# Designing a minibinder for a Micromonospora B12-binding domain protein

The target is a cobalamin B12-binding domain-containing protein from Micromonospora, and the sequence used here may be just one domain of it. The binding site is mostly helical, with a few neighbouring loops.

Target sequence: MRVLLVAIDERRDRVALDALAAALAEDGIASLHLGAGLQPATLVDAVGRSRPTVVAVWSHSRHGRGPQILGTLAHVSGCRPTVVIAGKGWPPQTTPTAGMLGPCLGLADTVATVANLI

Starting minibinder, 94 residues: PPPPTELEQLEDELEDNEANVEGLRFLLAFRSYPRANVREKIERLARSNARVRRRFELAARRGGPRRELEKLRARIERTERQIEALQREVMAPQ

Computed backbone of the complex, before any changes:
């Protein structure tokens, strides 16, 4: 898969992943949505196995798992996907590091950003 | 940290519902996404918001900060109207 979709909150963000996957599929872009609550090792394994071009991380509300997921993705060796941070759950002053884009504030903006990277 | 108050719990559950309204509105735009799946998600959301409304009415009868209660009621009612709109849209002929 060229796109992995990750949600931060299991209840709050799951439908957004379904929406992103559906919109990308309409553009002919396959994605794997991993859901929420992933253990760091599981996320590392998924990235290493699928070697995605893009990992999109959606968070509707501020959540402590947001920075933890970004830290996990920064430490995956041998694989350098572009990380798209998306949703309203990221501080407005979040400075993208190398290999990051965003925050994309809405679902449509996120789809457009991901599609441009594929 | 102290456990969340009942109003804080209700507000958190309501935020889940508000987020899901946004996602479901977006999903309805895609003809390729199965409408039966969207309908099922809308019905689960409606049940969740109805539970929030019932618990809110019980909590409001016990009293509390009037401004906070009025704001939360308005958010619950707005979410109810949005869910009703989703229900109408998903039931419309294709």

The target's helices supply R11, R12, V15, A16, D18, A19, A22, A23, E26 and L107 to the site, and its loops add D9, H60, H63 and K88. The binder faces them with its first helix, the following loop and part of its second helix.

All structures and binding changes described here are computational predictions, not experimental observations. Each step makes one or more substitutions in the binder and is compared with the running best, which is initially the starting design.

## The first helix and the adjoining loop

What does A19H, in the binder's first helix, do to binding? The variant is predicted to bind far more weakly. The original alanine nestles against target R12 and H60, and with histidine there the model cannot place the binder reliably. A methyl group needs little room, so the likely problem is that a ring does not fit.

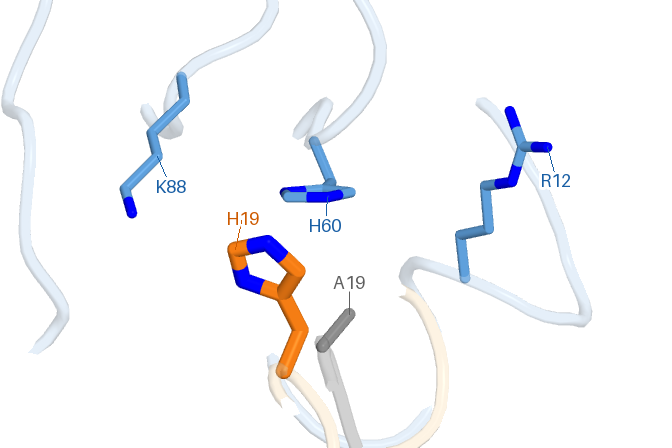
A19H is shown with target R12, H60 and K88; in the close-ups, the old side chain is gray, the new one orange and the target's residues blue. Dashes in these pictures mark polar contacts in a single prediction; only those that persist from model to model count as bonds in the text.

How does R31P fare in the binder's loop? Predicted affinity is essentially unchanged, and the substitution is not kept. Arginine only grazes target E26, and proline does the same. Although the two residues have opposite charges, the arginine apparently gains little from that nearby glutamate.

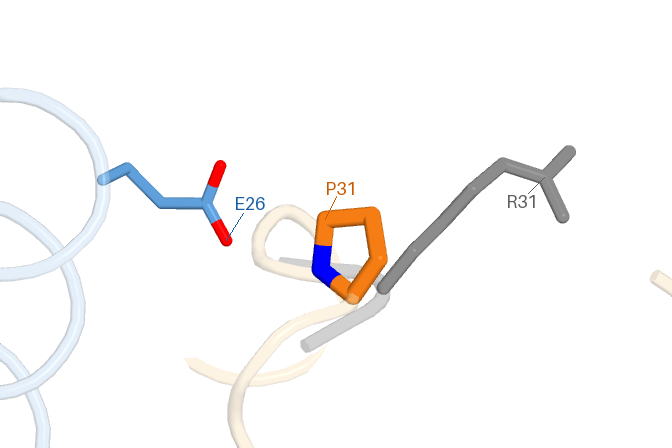
R31P is shown with target E26.

What happens when L27Q in the first helix, F30H in the loop and K41R in the second helix are combined? Predicted affinity is much lower. In the running best, binder L27 lies against target D18 and A19, binder F30 against target A23 and E26, and binder K41 forms a salt bridge with target D18. The variant has no dependable docked structure. Making two hydrophobic contact residues more polar could be costly, but this step cannot separate the three substitutions.

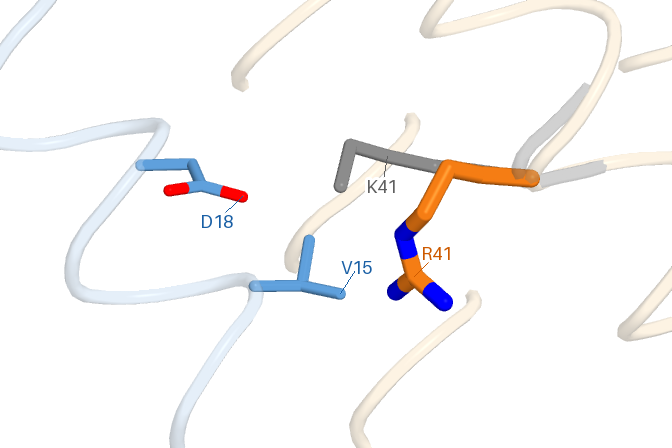
K41R is shown with target V15 and D18, with the variant laid onto the earlier design's pose.

What is the effect of L24V in the first helix? The design is predicted to bind much more weakly. Leucine makes a hydrophobic contact with target V15, whereas the valine variant finds no convincing placement. Valine is shorter and branches next to the backbone, so it may both fall short of its partner and suit the helix less well.

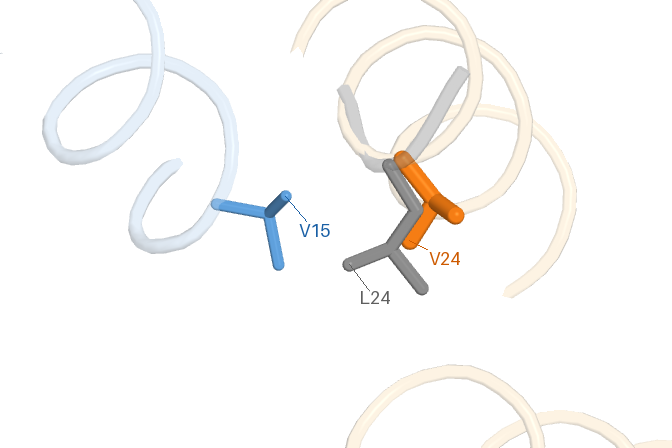
L24V is shown with target V15.

How do F26E in the first helix, R31P in the loop and R54K in the second helix perform together? This variant is predicted to bind more tightly and becomes the running best, carrying all three forward. Binder F26 lies across target A19, A23, L107, A108 and V111, while its glutamate replacement retains only L107. Binder position 31 still just brushes target E26, and position 54 has no lasting contact with either side chain.

Elsewhere, binder N20 gains a hydrogen bond to the backbone of target R11, and binder F30 reaches target L107. Binder E15 and A19 lose their packing against target R12, and E15 also loses its hydrogen bond to target S61. These shifts suggest that the helix settles a little differently. F26E is a plausible cause, since R31P alone made little difference, but it is never tried by itself, so the gain belongs to the combination.

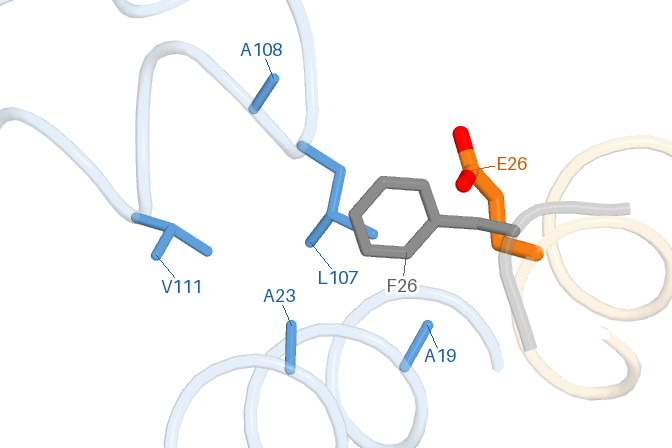
F26E is shown with target A19, A23, L107, A108 and V111.

## The second helix, the central contacts and the loop

What comes of N37I in the binder's second helix? Predicted affinity stays about level, and the running best keeps its asparagine. Neither side chain makes a persistent contact with the target, so the added hydrophobic surface presumably has nothing there to bury against.

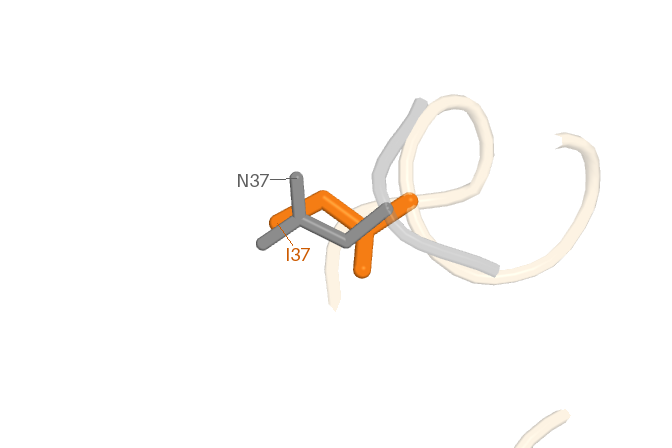
N37I is shown, with no target residue close enough to be drawn.

How does the first helix respond to E15F, G23M and E26V together? Predicted affinity falls steeply. Beforehand, binder E15 forms a salt bridge with target R12, binder G23 sits just within reach of target V15 and A19, and binder E26 rests on target L107. Afterwards the binding arrangement is uncertain. Losing a charge pair, crowding the space left by glycine or putting a branched residue at position 26 could each contribute.

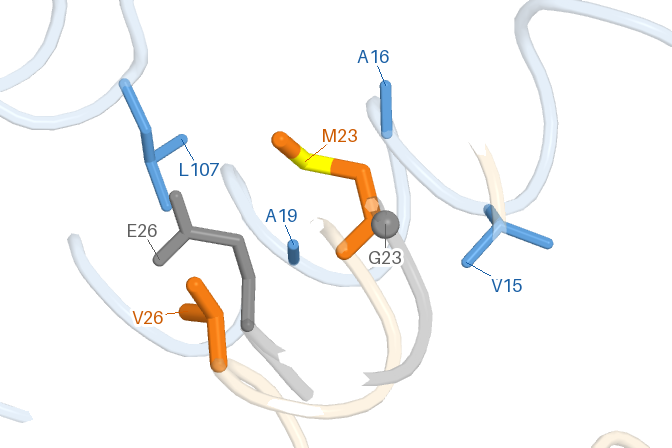
G23M and E26V are shown with target V15, A16, A19 and L107.

What does F30N do in the loop? The variant is predicted to bind far more weakly. The phenylalanine now spans target A22, A23, E26 and L107, and with asparagine the model no longer settles on a complex. A short polar side chain probably cannot cover this broad, partly hydrophobic patch.

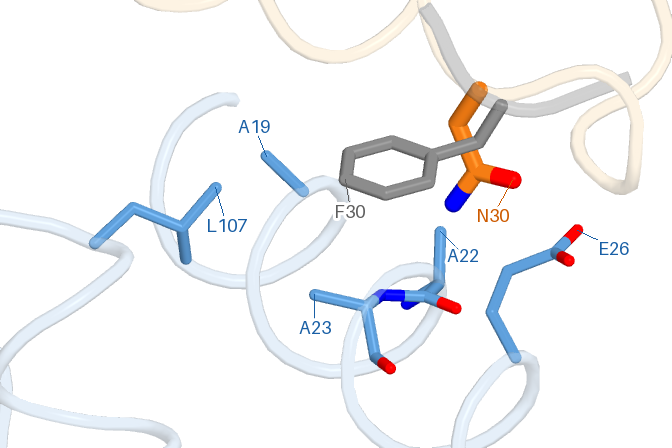
F30N is shown with target A19, A22, A23, E26 and L107, with the variant laid onto the earlier design's pose.

And S32D, further along the loop? Predicted affinity is lower. Serine hydrogen-bonds to target E26, while aspartate keeps no stable contact. The substitution trades a hydroxyl donor for a negative charge beside another carboxylate, which would explain the loss.

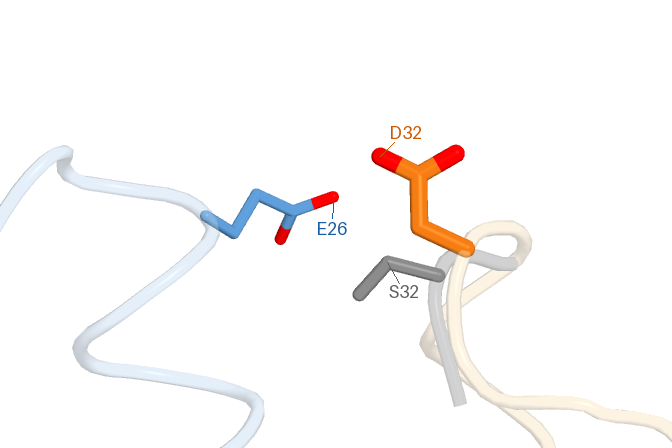
S32D is shown with target E26.

What follows from N20V in the first helix? This design is predicted to bind more weakly. Asparagine hydrogen-bonds to the backbone of target R11, something a valine side chain cannot do, and the replacement only skims target R11 and V15. Binder A19 regains its contact with target R12, but that apparently does not make up for the missing bond.

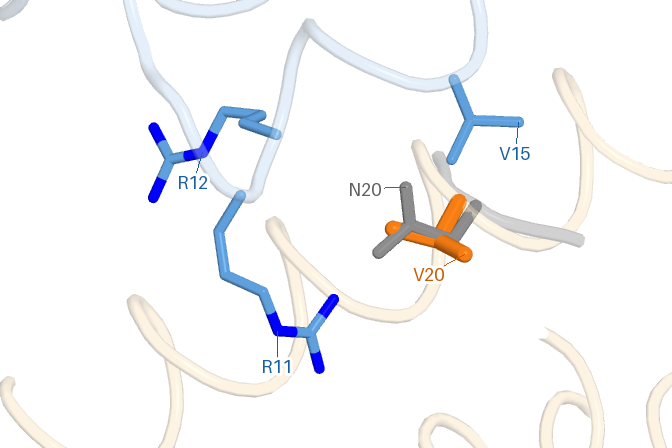
N20V is shown with target R11, R12 and V15.

What is the joint effect of E15V and L27E in the first helix and F30R in the loop? Predicted affinity is far lower. The substitutions replace binder E15, which pairs with target R12; binder L27, which meets target D18 and A19; and binder F30, which covers target A22, A23, E26 and L107. No trustworthy complex emerges. Glutamate at position 27 would bring like charges together at target D18, and valine at 15 cannot form a salt bridge, but no single substitution can be blamed from this step.

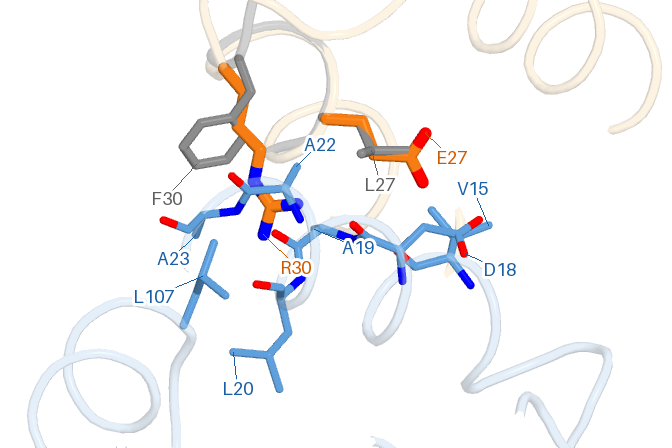
F30R and L27E are shown with target V15, D18, A19, L20, A22, A23 and L107, with the variant laid onto the earlier design's pose.

What does E26D do in the binder's first helix? The variant is predicted to bind much more tightly, and it takes over as the running best. Aspartate keeps both the negative charge and the contact with target L107, while binder A19 again meets target R12. A side chain shorter by one methylene may let the helix sit more snugly. The contacts do not explain so large a gain, however, since N20V restores the same A19 contact without a net benefit.

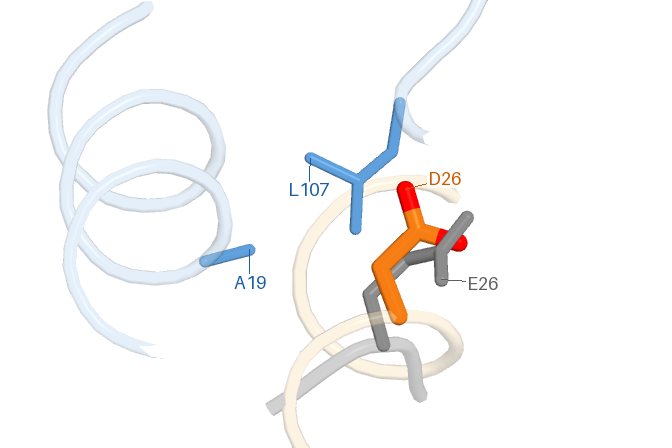
Binder E26D is shown with target A19 and L107.

## Around the target's helix, from R12 to E26

How does Y33K in the binder's loop compare? Predicted affinity drops. Tyrosine and lysine each make only glancing contact with target D18, and the new positive charge forms no salt bridge. Next door, binder S32 loses both its side-chain and backbone hydrogen bonds to target E26, which suggests that tyrosine helps hold the loop in shape.

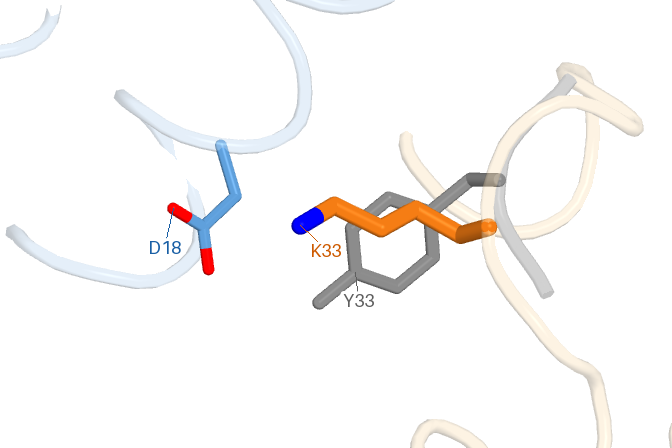
Y33K is shown with target D18.

What about A19K in the first helix? The design is predicted to bind much more weakly. Alanine's close fit against target R12 and H60 gives way to a complex that cannot be modelled with confidence. Lysine adds a positive charge near an arginine, but histidine fares similarly, so lack of space is the simplest explanation for both.

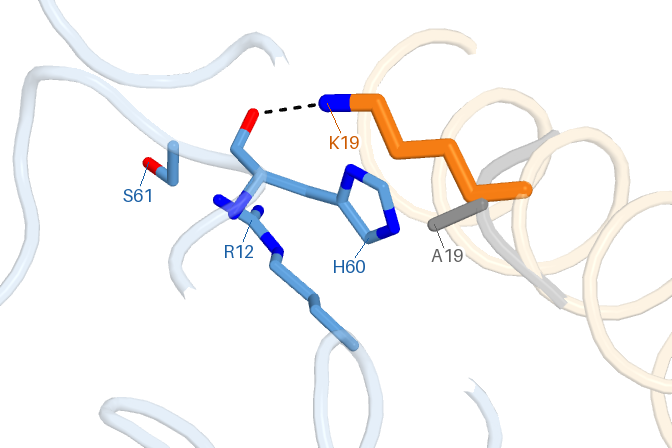
A19K is shown with target R12, H60 and S61.

What changes with L27I, also in the first helix? Predicted affinity is much lower. Both isomers lie against target D18 and A19, so the contacts alone do not account for the loss. Isoleucine branches closer to the backbone, which may spoil the detailed fit or strain the helix. Matching size and hydrophobicity is no guarantee of an equivalent residue.

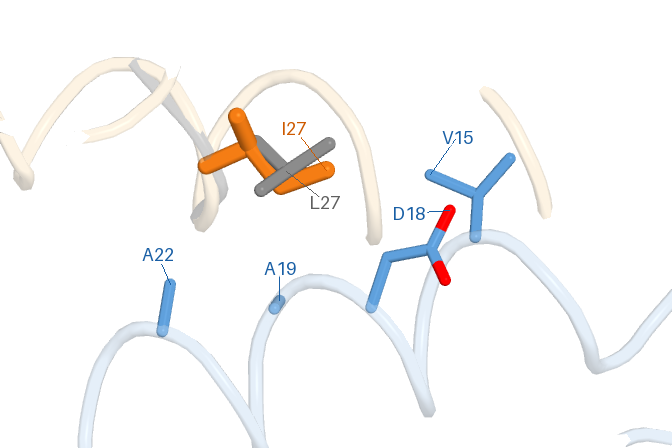
L27I is shown with target V15, D18, A19 and A22.

What does reversing a charge with K41E do in the second helix? Predicted binding is about the same, so lysine stays. In the running best, K41 only brushes target V15 and D18, and glutamate instead forms a salt bridge with target R14. Binder L27 gains contact with target V15, while binder S32 loses its backbone hydrogen bond to target E26. These changes may offset one another, or the new charge pair may simply be worth little.

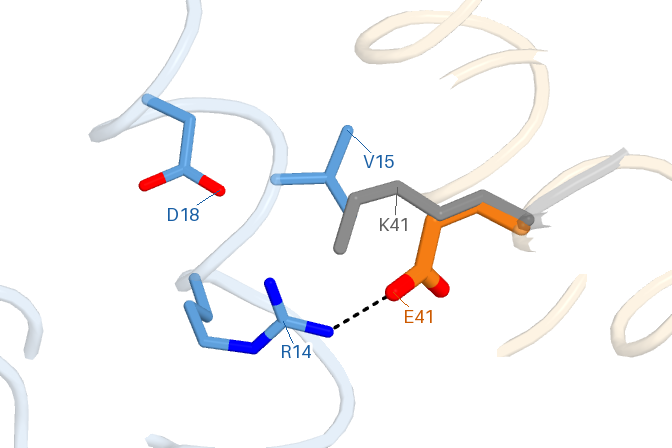
K41E is shown with target R14, V15 and D18.

How does Y33F fare in the loop? The variant is predicted to bind more weakly. Phenylalanine has the same marginal contact with target D18 as tyrosine, and no other change in contacts explains the result. Since lysine also lowers predicted affinity, the ring and its hydroxyl may be needed together, perhaps to support the loop.

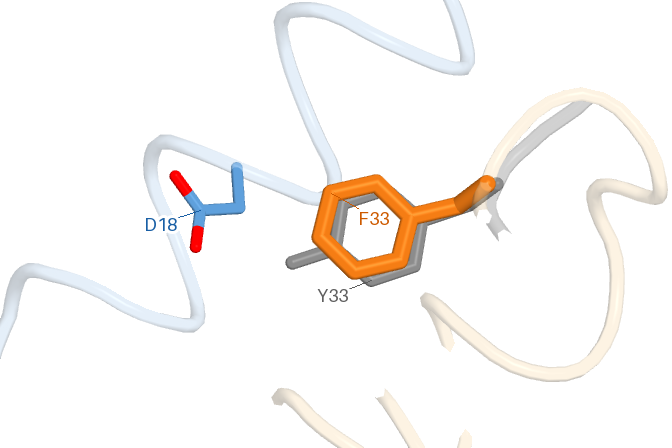
Y33F is shown with target D18.

What is the result of L24F in the first helix? Predicted affinity falls sharply. The ring still meets target V15, but binder S32 loses its backbone hydrogen bond to target E26. That bond also disappears with K41E at little cost, so it is unlikely to be the whole reason. With both smaller valine and larger phenylalanine disfavored, position 24 seems to need leucine's particular shape.

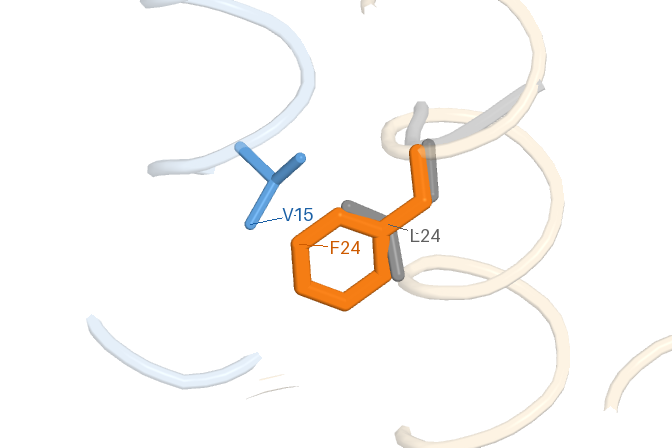
L24F is shown with target V15.

What does F30R do on its own in the loop? The design is predicted to bind more tightly and becomes the running best. Arginine preserves phenylalanine's contacts with target A22, A23, E26 and L107 and adds a salt bridge to target E26, which binder P31 now also lies against. Its long chain can plausibly cover the patch that asparagine cannot, while its tip pairs with the acid. The earlier loss involving F30R therefore probably comes from E15V, L27E or both, although that variant also differs at binder position 26.

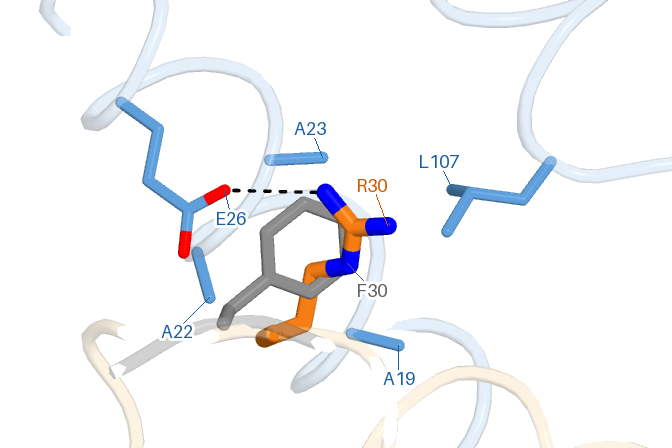
F30R is shown with target A19, A22, A23, E26 and L107.

## What this target wants from a binder

The best design overall carries F26D, F30R, R31P and R54K relative to the start. It has a confidently modelled interface and is predicted to bind far more tightly than the starting design.

Final sequence: PPPPTELEQLEDELEDNEANVEGLRDLLARPSYPRANVREKIERLARSNARVRKRFELAARRGGPRRELEKLRARIERTERQIEALQREVMAPQ

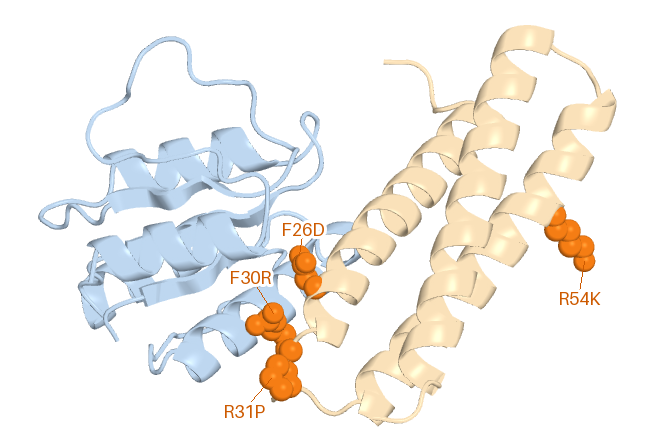
The whole final complex is shown with the target in pale blue, the binder in pale orange and the side chains that differ from the start as orange spheres.

At the basic end of the site, the predictions favor an acidic helix face. Binder D12 and D16 pair with target R11 and R12, binder E15 with target R12, and binder E22 with target K88. None is varied alone, so their individual worth is unknown, and D16 also sits near the like charge of target D9. Binder N20 is preferred over valine, probably for its hydrogen bond to the backbone of target R11.

In the middle, the predictions favor an exact fit: a small alanine at binder position 19 against target R12 and H60, and leucines at 24 and 27 against target V15, D18 and A19. Beside target L107, a short aspartate is the best residue tried at binder position 26.

Around target E26, they favor a long, positive arginine at binder position 30 and a hydrogen-bonding serine at 32, with tyrosine kept at 33. Binder positions 31, 37 and 41 tolerate the substitutions tried there alone. The changes to avoid, according to these predictions, are bulk at position 19, reshaping either leucine, a short polar residue at 30, an acid at 32, and replacing the asparagine at 20 or the tyrosine at 33.